# Mutations in a nanobody designed against ribosomal protein bS16

The target was small ribosomal subunit protein bS16 from Geobacter sp.

Target sequence: MAIKIRLARAGAKKKPFYQVVVADCRCRRDGRFIENVGTYDPNKNPAVYNLEEGKTLEWLGKGAQPTDTVKQILKKVGIWEKFVSPAA

Starting nanobody, numbered sequentially rather than by an antibody scheme: QLQLVESGGGLVQAGGSLRLSCTASGSSDYMGWFRQGPGKEREFVASIKWSDGTTYYADSVKGRFTISRDNAKNTLYLQMNSLKSEDTAVYYCAAYDFYRGRPSRFHWGKGTRVTVSS

The two are predicted to dock like this:
């Protein structure tokens, strides 16, 4: 069912750092995730995005649904365009 | 050059059924169906891992749609039952590989239109 690509907060106190993770939202009890596909560091100027393009595209092809926040990240780094480009 | 040719789209009444086909000119690790409704972004429908037949479905189509394959003909099928108006979209066949050392690439067909009238 719902395989999601979401942010998982890491880092300390008032210095947030995010992992971009693939998770099965049906098993919510312990917040487990299946795979890390990247990181997002908003503390840098400019912010730093590091995503595994191949892994991310594979999960999208298996039906993983990014959250709205992750979708915006995918658009910023160009991955979303590679996924949704129409056939000519 | 991998080529994908879809067929089987058309106009159907809600509650009806339709079967889509997609013939590929070569092999891929995965093949699947995606769709794009009016004013919407393309969304996943179903896919199948070609080597072992493992299937994946969007929640919105589980229990109504069945993806299948014919390995000998390199043909992918989508049986769509209990169709709803929200299933109206252009349906695209896709083929994609994610092997180490190969580029991540989606290959897309031209699409086949499915219209579900209420």
């Amino acid at each position: 069912m719902a395989i999601k690509i979401r942010l998982a907060r890491a880092g300390a106190k008032k210095k947030p750092f995010y992992q971009v993770v693939v998770a099965d939202c049906r098993c919510r009890r312990d917040g487990r995730f299946i795979e890390n596909v990247g990181t997002y560091d908003p503390n840098k100027n400019p912010a730093v995005y590091n995503l595994e393009e191949g892994k991310t595209l594979e999960w999208l092809g298996k039906g993983a649904q990014p959250t709205d926040t992750v979708k915006q990240i995918l658009k910023k780094v160009g991955i979303w365009e590679k996924f949704v480009s129409p056939a000519a | 050059q991998l080529q994908l040719v879809e067929s089987g789209g058309g106009l159907v009444q809600a509650g009806g059924s339709l079967r889509l086909s997609c013939t590929a000119s070569g092999s891929s690790d995965y093949m699947g169906w995606f769709r794009q409704g009016p004013g919407k972004e393309r969304e996943f429908v179903a896919s199948i891992k070609w080597s072992d037949g493992t299937t994946y479905y969007a929640d919105s189509v589980k229990g109504r749609f069945t993806i299948s394959r014919d390995n000998a003909k390199n043909t992918l099928y989508l049986q769509m039952n209990s169709l709803k108006s929200e299933d109206t979209a252009v349906y695209y066949c896709a083929a994609y590989d994610f092997y180490r050392g190969r580029p991540s690439r989606f290959h897309w067909g031209k699409g086949t239109r499915v219209t579900v009238s209420s």

All structures and changes in binding described here were computed predictions, not laboratory measurements.

## Step 1: tyrosine 30 to alanine, tyrosine 99 to leucine

In the starting nanobody, the first reference, Tyr30 lay against target Lys62, while Tyr99 had no stable contact. Changing them to alanine and leucine gave a poorer predicted binder, which was set aside. It could not be placed reliably on the target, and the two effects could not be separated.

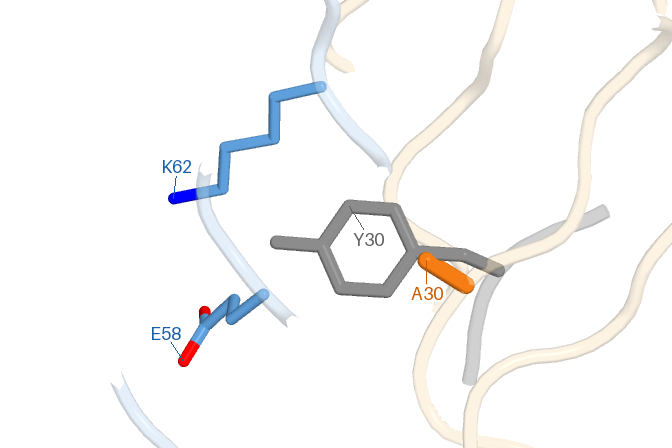
Tyrosine 30 to alanine, with the old side chain in gray, the new in orange, and target Glu58 and Lys62 in blue. In every panel, a dashed line is a polar contact in that particular model; a bond that most other predictions lack is treated as absent in the text.

## Step 2: serine 104 to histidine, phenylalanine 106 to asparagine

Binder Ser104 grazed target Gly54 and Leu57, and binder Phe106 covered target Leu57, Gly61 and Phe83. With histidine and asparagine in their places, computed binding went down sharply, and the reference stood. No reliable binding mode emerged, possibly because a small polar amide could not replace a ring on this nonpolar patch.

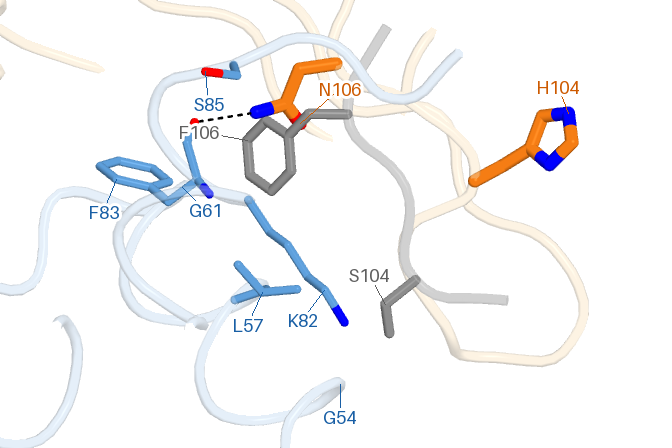
Serine 104 to histidine and phenylalanine 106 to asparagine, near target Leu57, Gly61 and Phe83.

## Step 3: tyrosine 30 to leucine

Binder Tyr30, resting on target Lys62, became leucine. The predicted effect was positive, and this design became the reference. Leu30 settled against target Gly61, although binder Trp108 lost its hydrogen bond to the backbone of target Ser85. A compact hydrophobic side chain may have fitted better over the backbone that glycine leaves exposed.

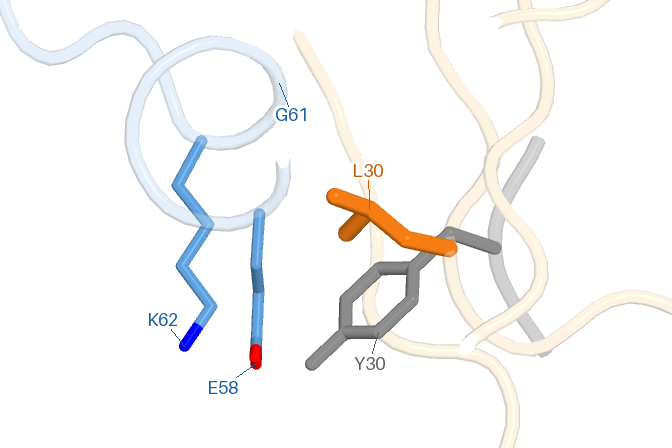
Tyrosine 30 to leucine, beside target Glu58, Gly61 and Lys62.

## Step 4: serine 47 to lysine, serine 104 to phenylalanine

Binder Ser47 hydrogen-bonded to the backbone of target Gly61, while binder Ser104 brushed target Glu53, Leu57 and Lys82. Substituting lysine and phenylalanine was predicted to impair binding severely, and neither was kept. The modelled complex was too uncertain to interpret, although a lost hydrogen bond or crowding at either site was plausible.

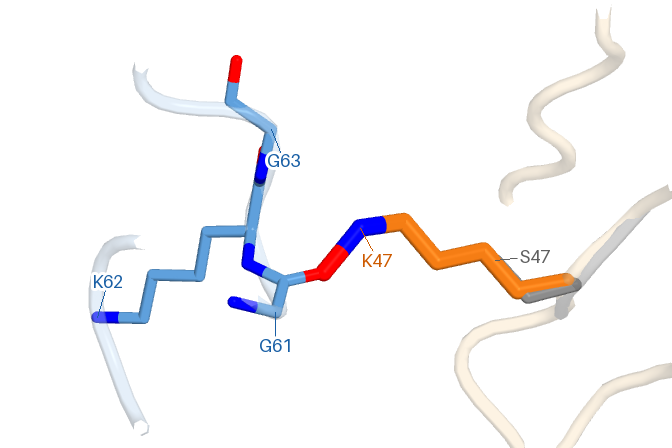
Serine 47 to lysine near target Gly61, Lys62 and Gly63, with the old binder superimposed on the new pose.

## Step 5: leucine 30 to alanine

Binder Leu30, in contact with target Gly61, was shortened to alanine. The result was a far poorer predicted binder, so leucine stayed. Ala30 made no lasting contact, and binder Tyr96 shifted from target Leu57 and Glu58 to Gly61. A methyl group was probably too short to reach the target, which may also have mattered in step 1.

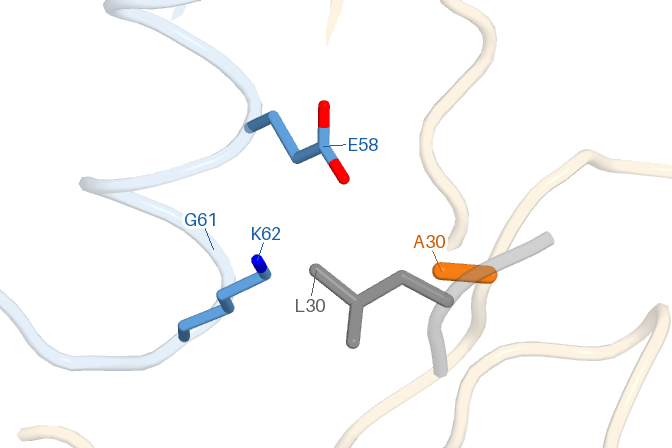
Leucine 30 to alanine, beside target Glu58, Gly61 and Lys62.

## Step 6: tyrosine 56 to tryptophan

Binder Tyr56, which leaned on target Lys62, was enlarged to tryptophan. Computed binding was essentially unchanged, and tyrosine was retained. Trp56 met the same lysine, and binder Trp108 added a contact with target Val84. Either ring apparently suited the hydrocarbon part of the lysine side chain.

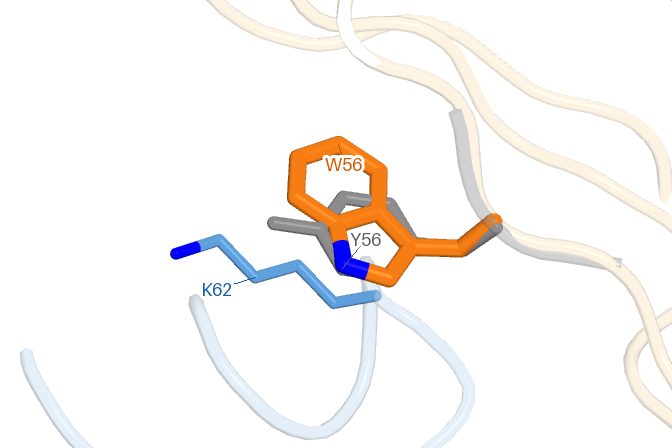
Tyrosine 56 to tryptophan, next to target Lys62.

## Step 7: tyrosine 56 to glutamate

The same binder tyrosine, lying on target Lys62, became glutamate. The predicted effect was negative, and the mutation was dropped. Glu56 touched target Met1 instead, binder Ser47 lost its hydrogen bond to target Gly61, and the binder's own Lys62 approached the like-charged target Arg26. No salt bridge replaced the ring contact, suggesting that aromatic packing served better here than an opposite charge.

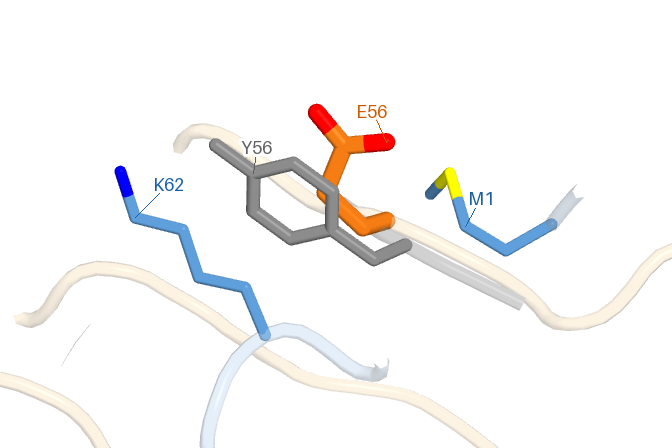
Tyrosine 56 to glutamate, with target Met1 and Lys62.

## Step 8: histidine 107 to isoleucine

Binder His107, which had no consistent partner on the target, became isoleucine. Computed binding went down, so histidine remained. Ile107 only skimmed target Ala87. Binder Tyr96 and Phe98 gained contacts with target Gly54, Phe98 left target Glu58, and binder Arg42 bonded to the backbone of target Val84. These mixed shifts did not clearly explain the decline.

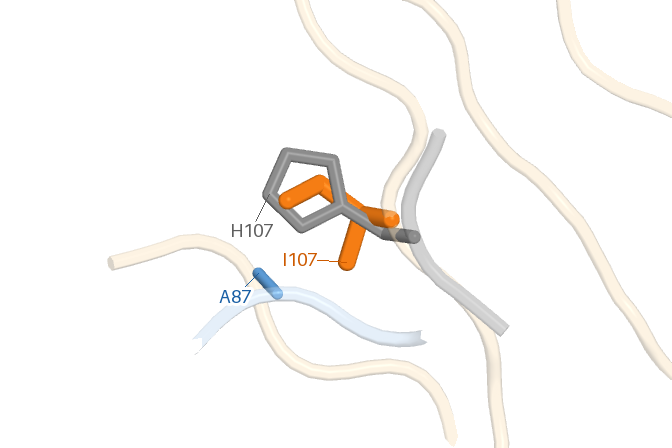
Histidine 107 to isoleucine, near target Ala87.

## Step 9: serine 104 to tryptophan, phenylalanine 106 to glutamine

Binder Ser104 lightly touched target Glu53, Leu57 and Lys82. Binder Phe106 sat on target Leu57, Gly61 and Phe83 and shared a backbone hydrogen bond with target Lys82. Introducing tryptophan and glutamine was expected to hurt binding greatly, and both were discarded. As in step 2, no dependable complex was obtained. Loss of the Phe106 ring was a likely common cause, though both variants also enlarged residue 104.

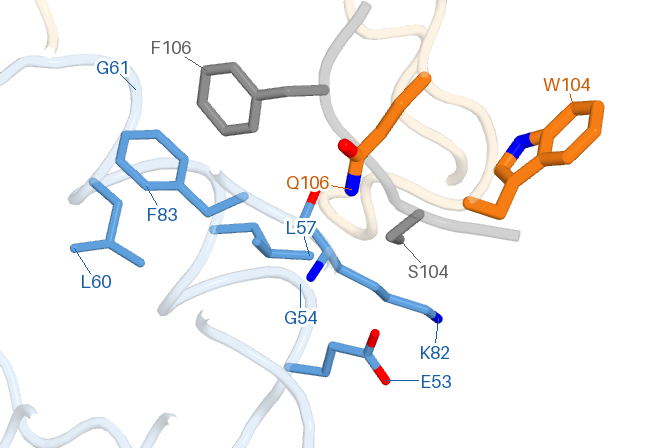
Serine 104 to tryptophan and phenylalanine 106 to glutamine, near target Glu53, Leu57, Lys82 and Phe83.

## Step 10: aspartate 97 to asparagine, phenylalanine 98 to arginine

Binder Asp97 had no stable target contact, and binder Phe98 rested on target Glu58. Mutating them to asparagine and arginine was predicted to improve binding, and both entered the reference. Asn97 still lacked a partner, whereas Arg98 lay along target Gly54 and Lys55 and formed a salt bridge with Glu58. Binder Arg42 also bonded to the backbone of target Val84. A more positive loop may have suited the glutamate, but neither mutation could be credited alone.

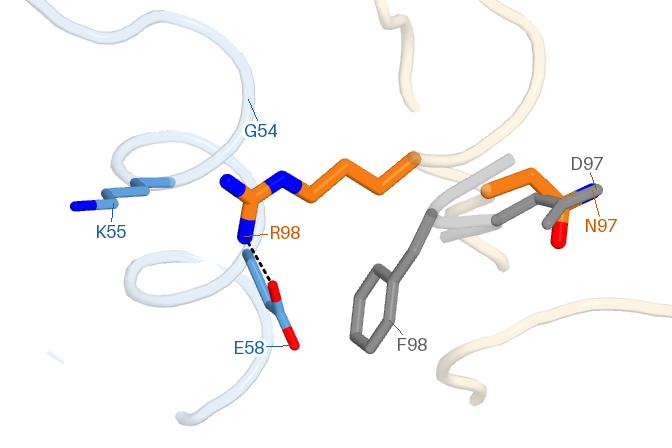
Aspartate 97 to asparagine and phenylalanine 98 to arginine, with target Gly54, Lys55 and Glu58.

## Step 11: arginine 98 to tyrosine, arginine 105 to tyrosine

Tyrosines replaced binder Arg98, salt-bridged to target Glu58, and binder Arg105, in marginal contact with target Leu57 and Lys82. The predicted effect was neutral, and the reference kept both arginines. Tyr98 lay against target Glu58 and hydrogen-bonded to it, while Tyr105 met target Lys82 and Ala87. These gains may have offset the lost salt bridge and lost contacts with target Lys62, Val84 and Pro86.

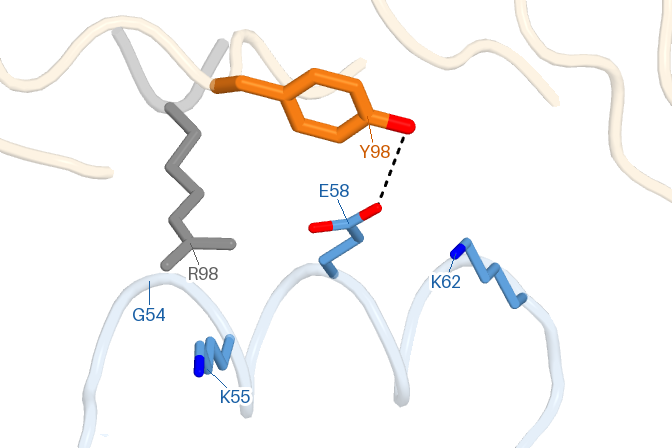
Arginine 98 to tyrosine, with target Gly54, Lys55, Glu58 and Lys62.

## Step 12: lysine 49 to aspartate

Binder Lys49, without a regular target contact, became aspartate. Computed binding stayed about level, and the mutation was not adopted. Asp49 lay near the like-charged target Glu58, but new contacts with the target's terminal Met1 and Ala88 may have balanced any repulsion and the contacts lost elsewhere.

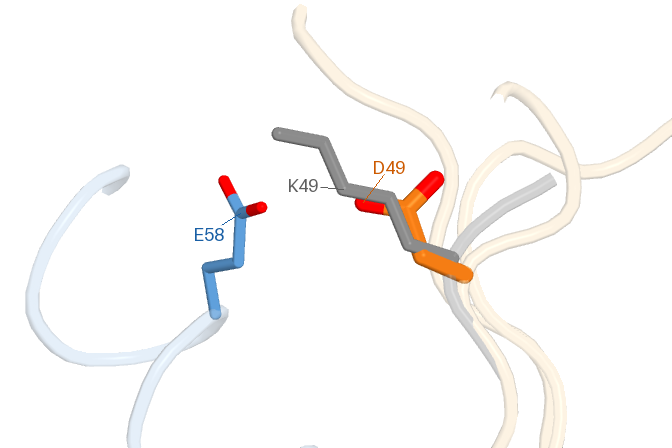
Lysine 49 to aspartate, near target Glu58.

## Step 13: leucine 30 to tyrosine, arginine 98 to phenylalanine

Binder Leu30 touched target Gly61 and Lys62, and binder Arg98 engaged target Gly54, Lys55 and Glu58. Restoring the original tyrosine and phenylalanine produced a poorer predicted binder, leaving the reference in place. Tyr30 contacted target Lys62 and hydrogen-bonded to Glu58, while Phe98 touched only target Gly54. Given step 3, losing leucine probably contributed.

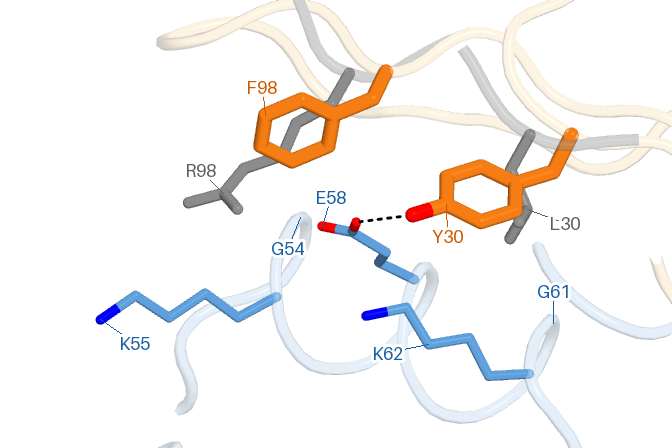
Leucine 30 to tyrosine and arginine 98 to phenylalanine, with target Gly54, Glu58, Gly61 and Lys62.

## Step 14: threonine 54 to isoleucine

Binder Thr54, which made no persistent target contact, became isoleucine. This was expected neither to help nor to hurt, and threonine stayed. Although some contacts shifted elsewhere, Ile54 also found no partner, so the position probably lay outside the interface.

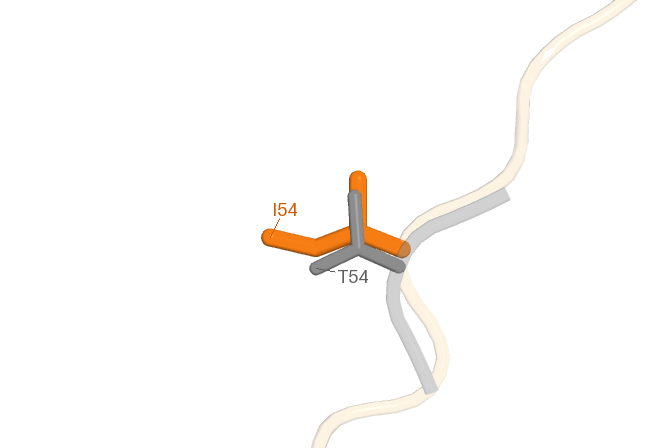
Threonine 54 to isoleucine, with no target residue near enough to show.

## Step 15: proline 103 to lysine, serine 104 to methionine

Binder Pro103 grazed target Glu53 and Lys82, and the backbone of binder Ser104 hydrogen-bonded to that glutamate. With lysine and methionine substituted, computed binding went up slightly, making this the reference. Lys103 had no stable contact, and Met104 only brushed target Glu53, Gly54, Leu57 and Lys82. The contacts did not account for the small gain, but position 104 evidently tolerated a longer, flexible side chain.

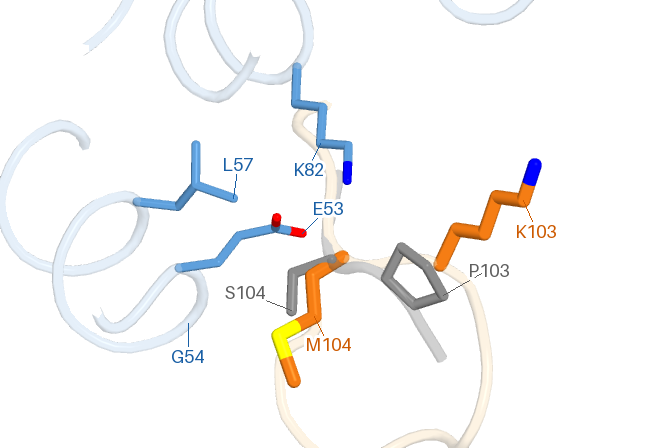
Proline 103 to lysine and serine 104 to methionine, with target Glu53, Gly54, Leu57 and Lys82.

## Step 16: arginine 98 to phenylalanine

Binder Arg98, which lay along target Gly54 and Lys55 and paired with Glu58, was reverted to phenylalanine on its own. Predicted binding hardly changed, and arginine was retained. Phe98 rested on target Glu58, so the salt bridge appeared dispensable. This suggested that Asn97 had contributed in step 10 and that position 30 lay behind the decline in step 13, although the surrounding sequences differed.

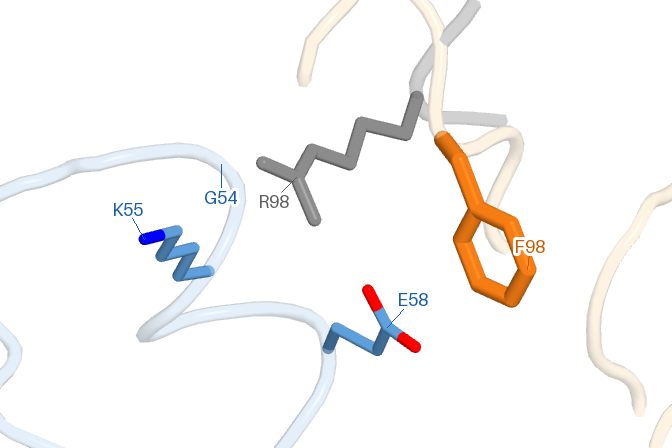
Arginine 98 to phenylalanine, with target Gly54, Lys55 and Glu58.

## The final design and what the predictions favored

The best design came from step 15 and carried Leu30, Asn97, Arg98, Lys103 and Met104. It was a far better predicted binder than the starting nanobody, with an interface modelled at moderate confidence.

Final sequence: QLQLVESGGGLVQAGGSLRLSCTASGSSDLMGWFRQGPGKEREFVASIKWSDGTTYYADSVKGRFTISRDNAKNTLYLQMNSLKSEDTAVYYCAAYNRYRGRKMRFHWGKGTRVTVSS

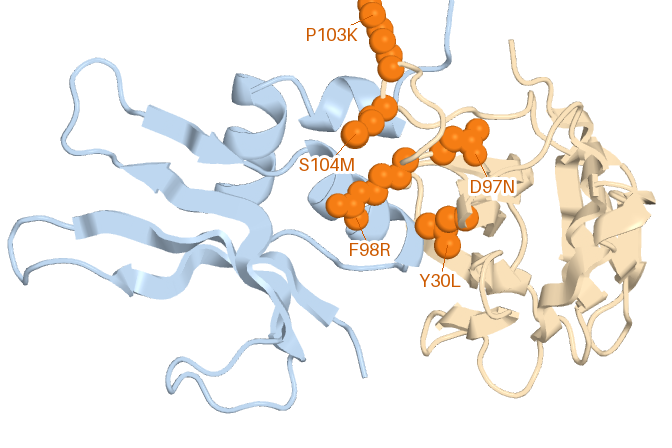
The final complex, with the target in pale blue, the binder in pale orange and the mutated side chains as orange spheres.

The predictions favored nonpolar cover for the target helix spanning Leu57 to Lys62 and for nearby Phe83. At binder position 30, leucine outperformed both alanine and tyrosine. Position 56 did best with an aromatic ring against target Lys62, and Phe106 appeared central, though it was never mutated alone. Facing target Glu58, position 98 accepted arginine or an aromatic residue.

Binder Ser47, Asp59, Tyr96 and Trp108 supplied hydrogen bonds to the target backbone, binder Phe34 and Phe44 added packing, and binder Glu41 paired with target Lys71, but none was tested individually. The predictions argued against alanine at binder position 30, glutamate at 56 and isoleucine at 107, and strongly against combining a ring at 104 with either lysine at 47 or a polar amide at 106.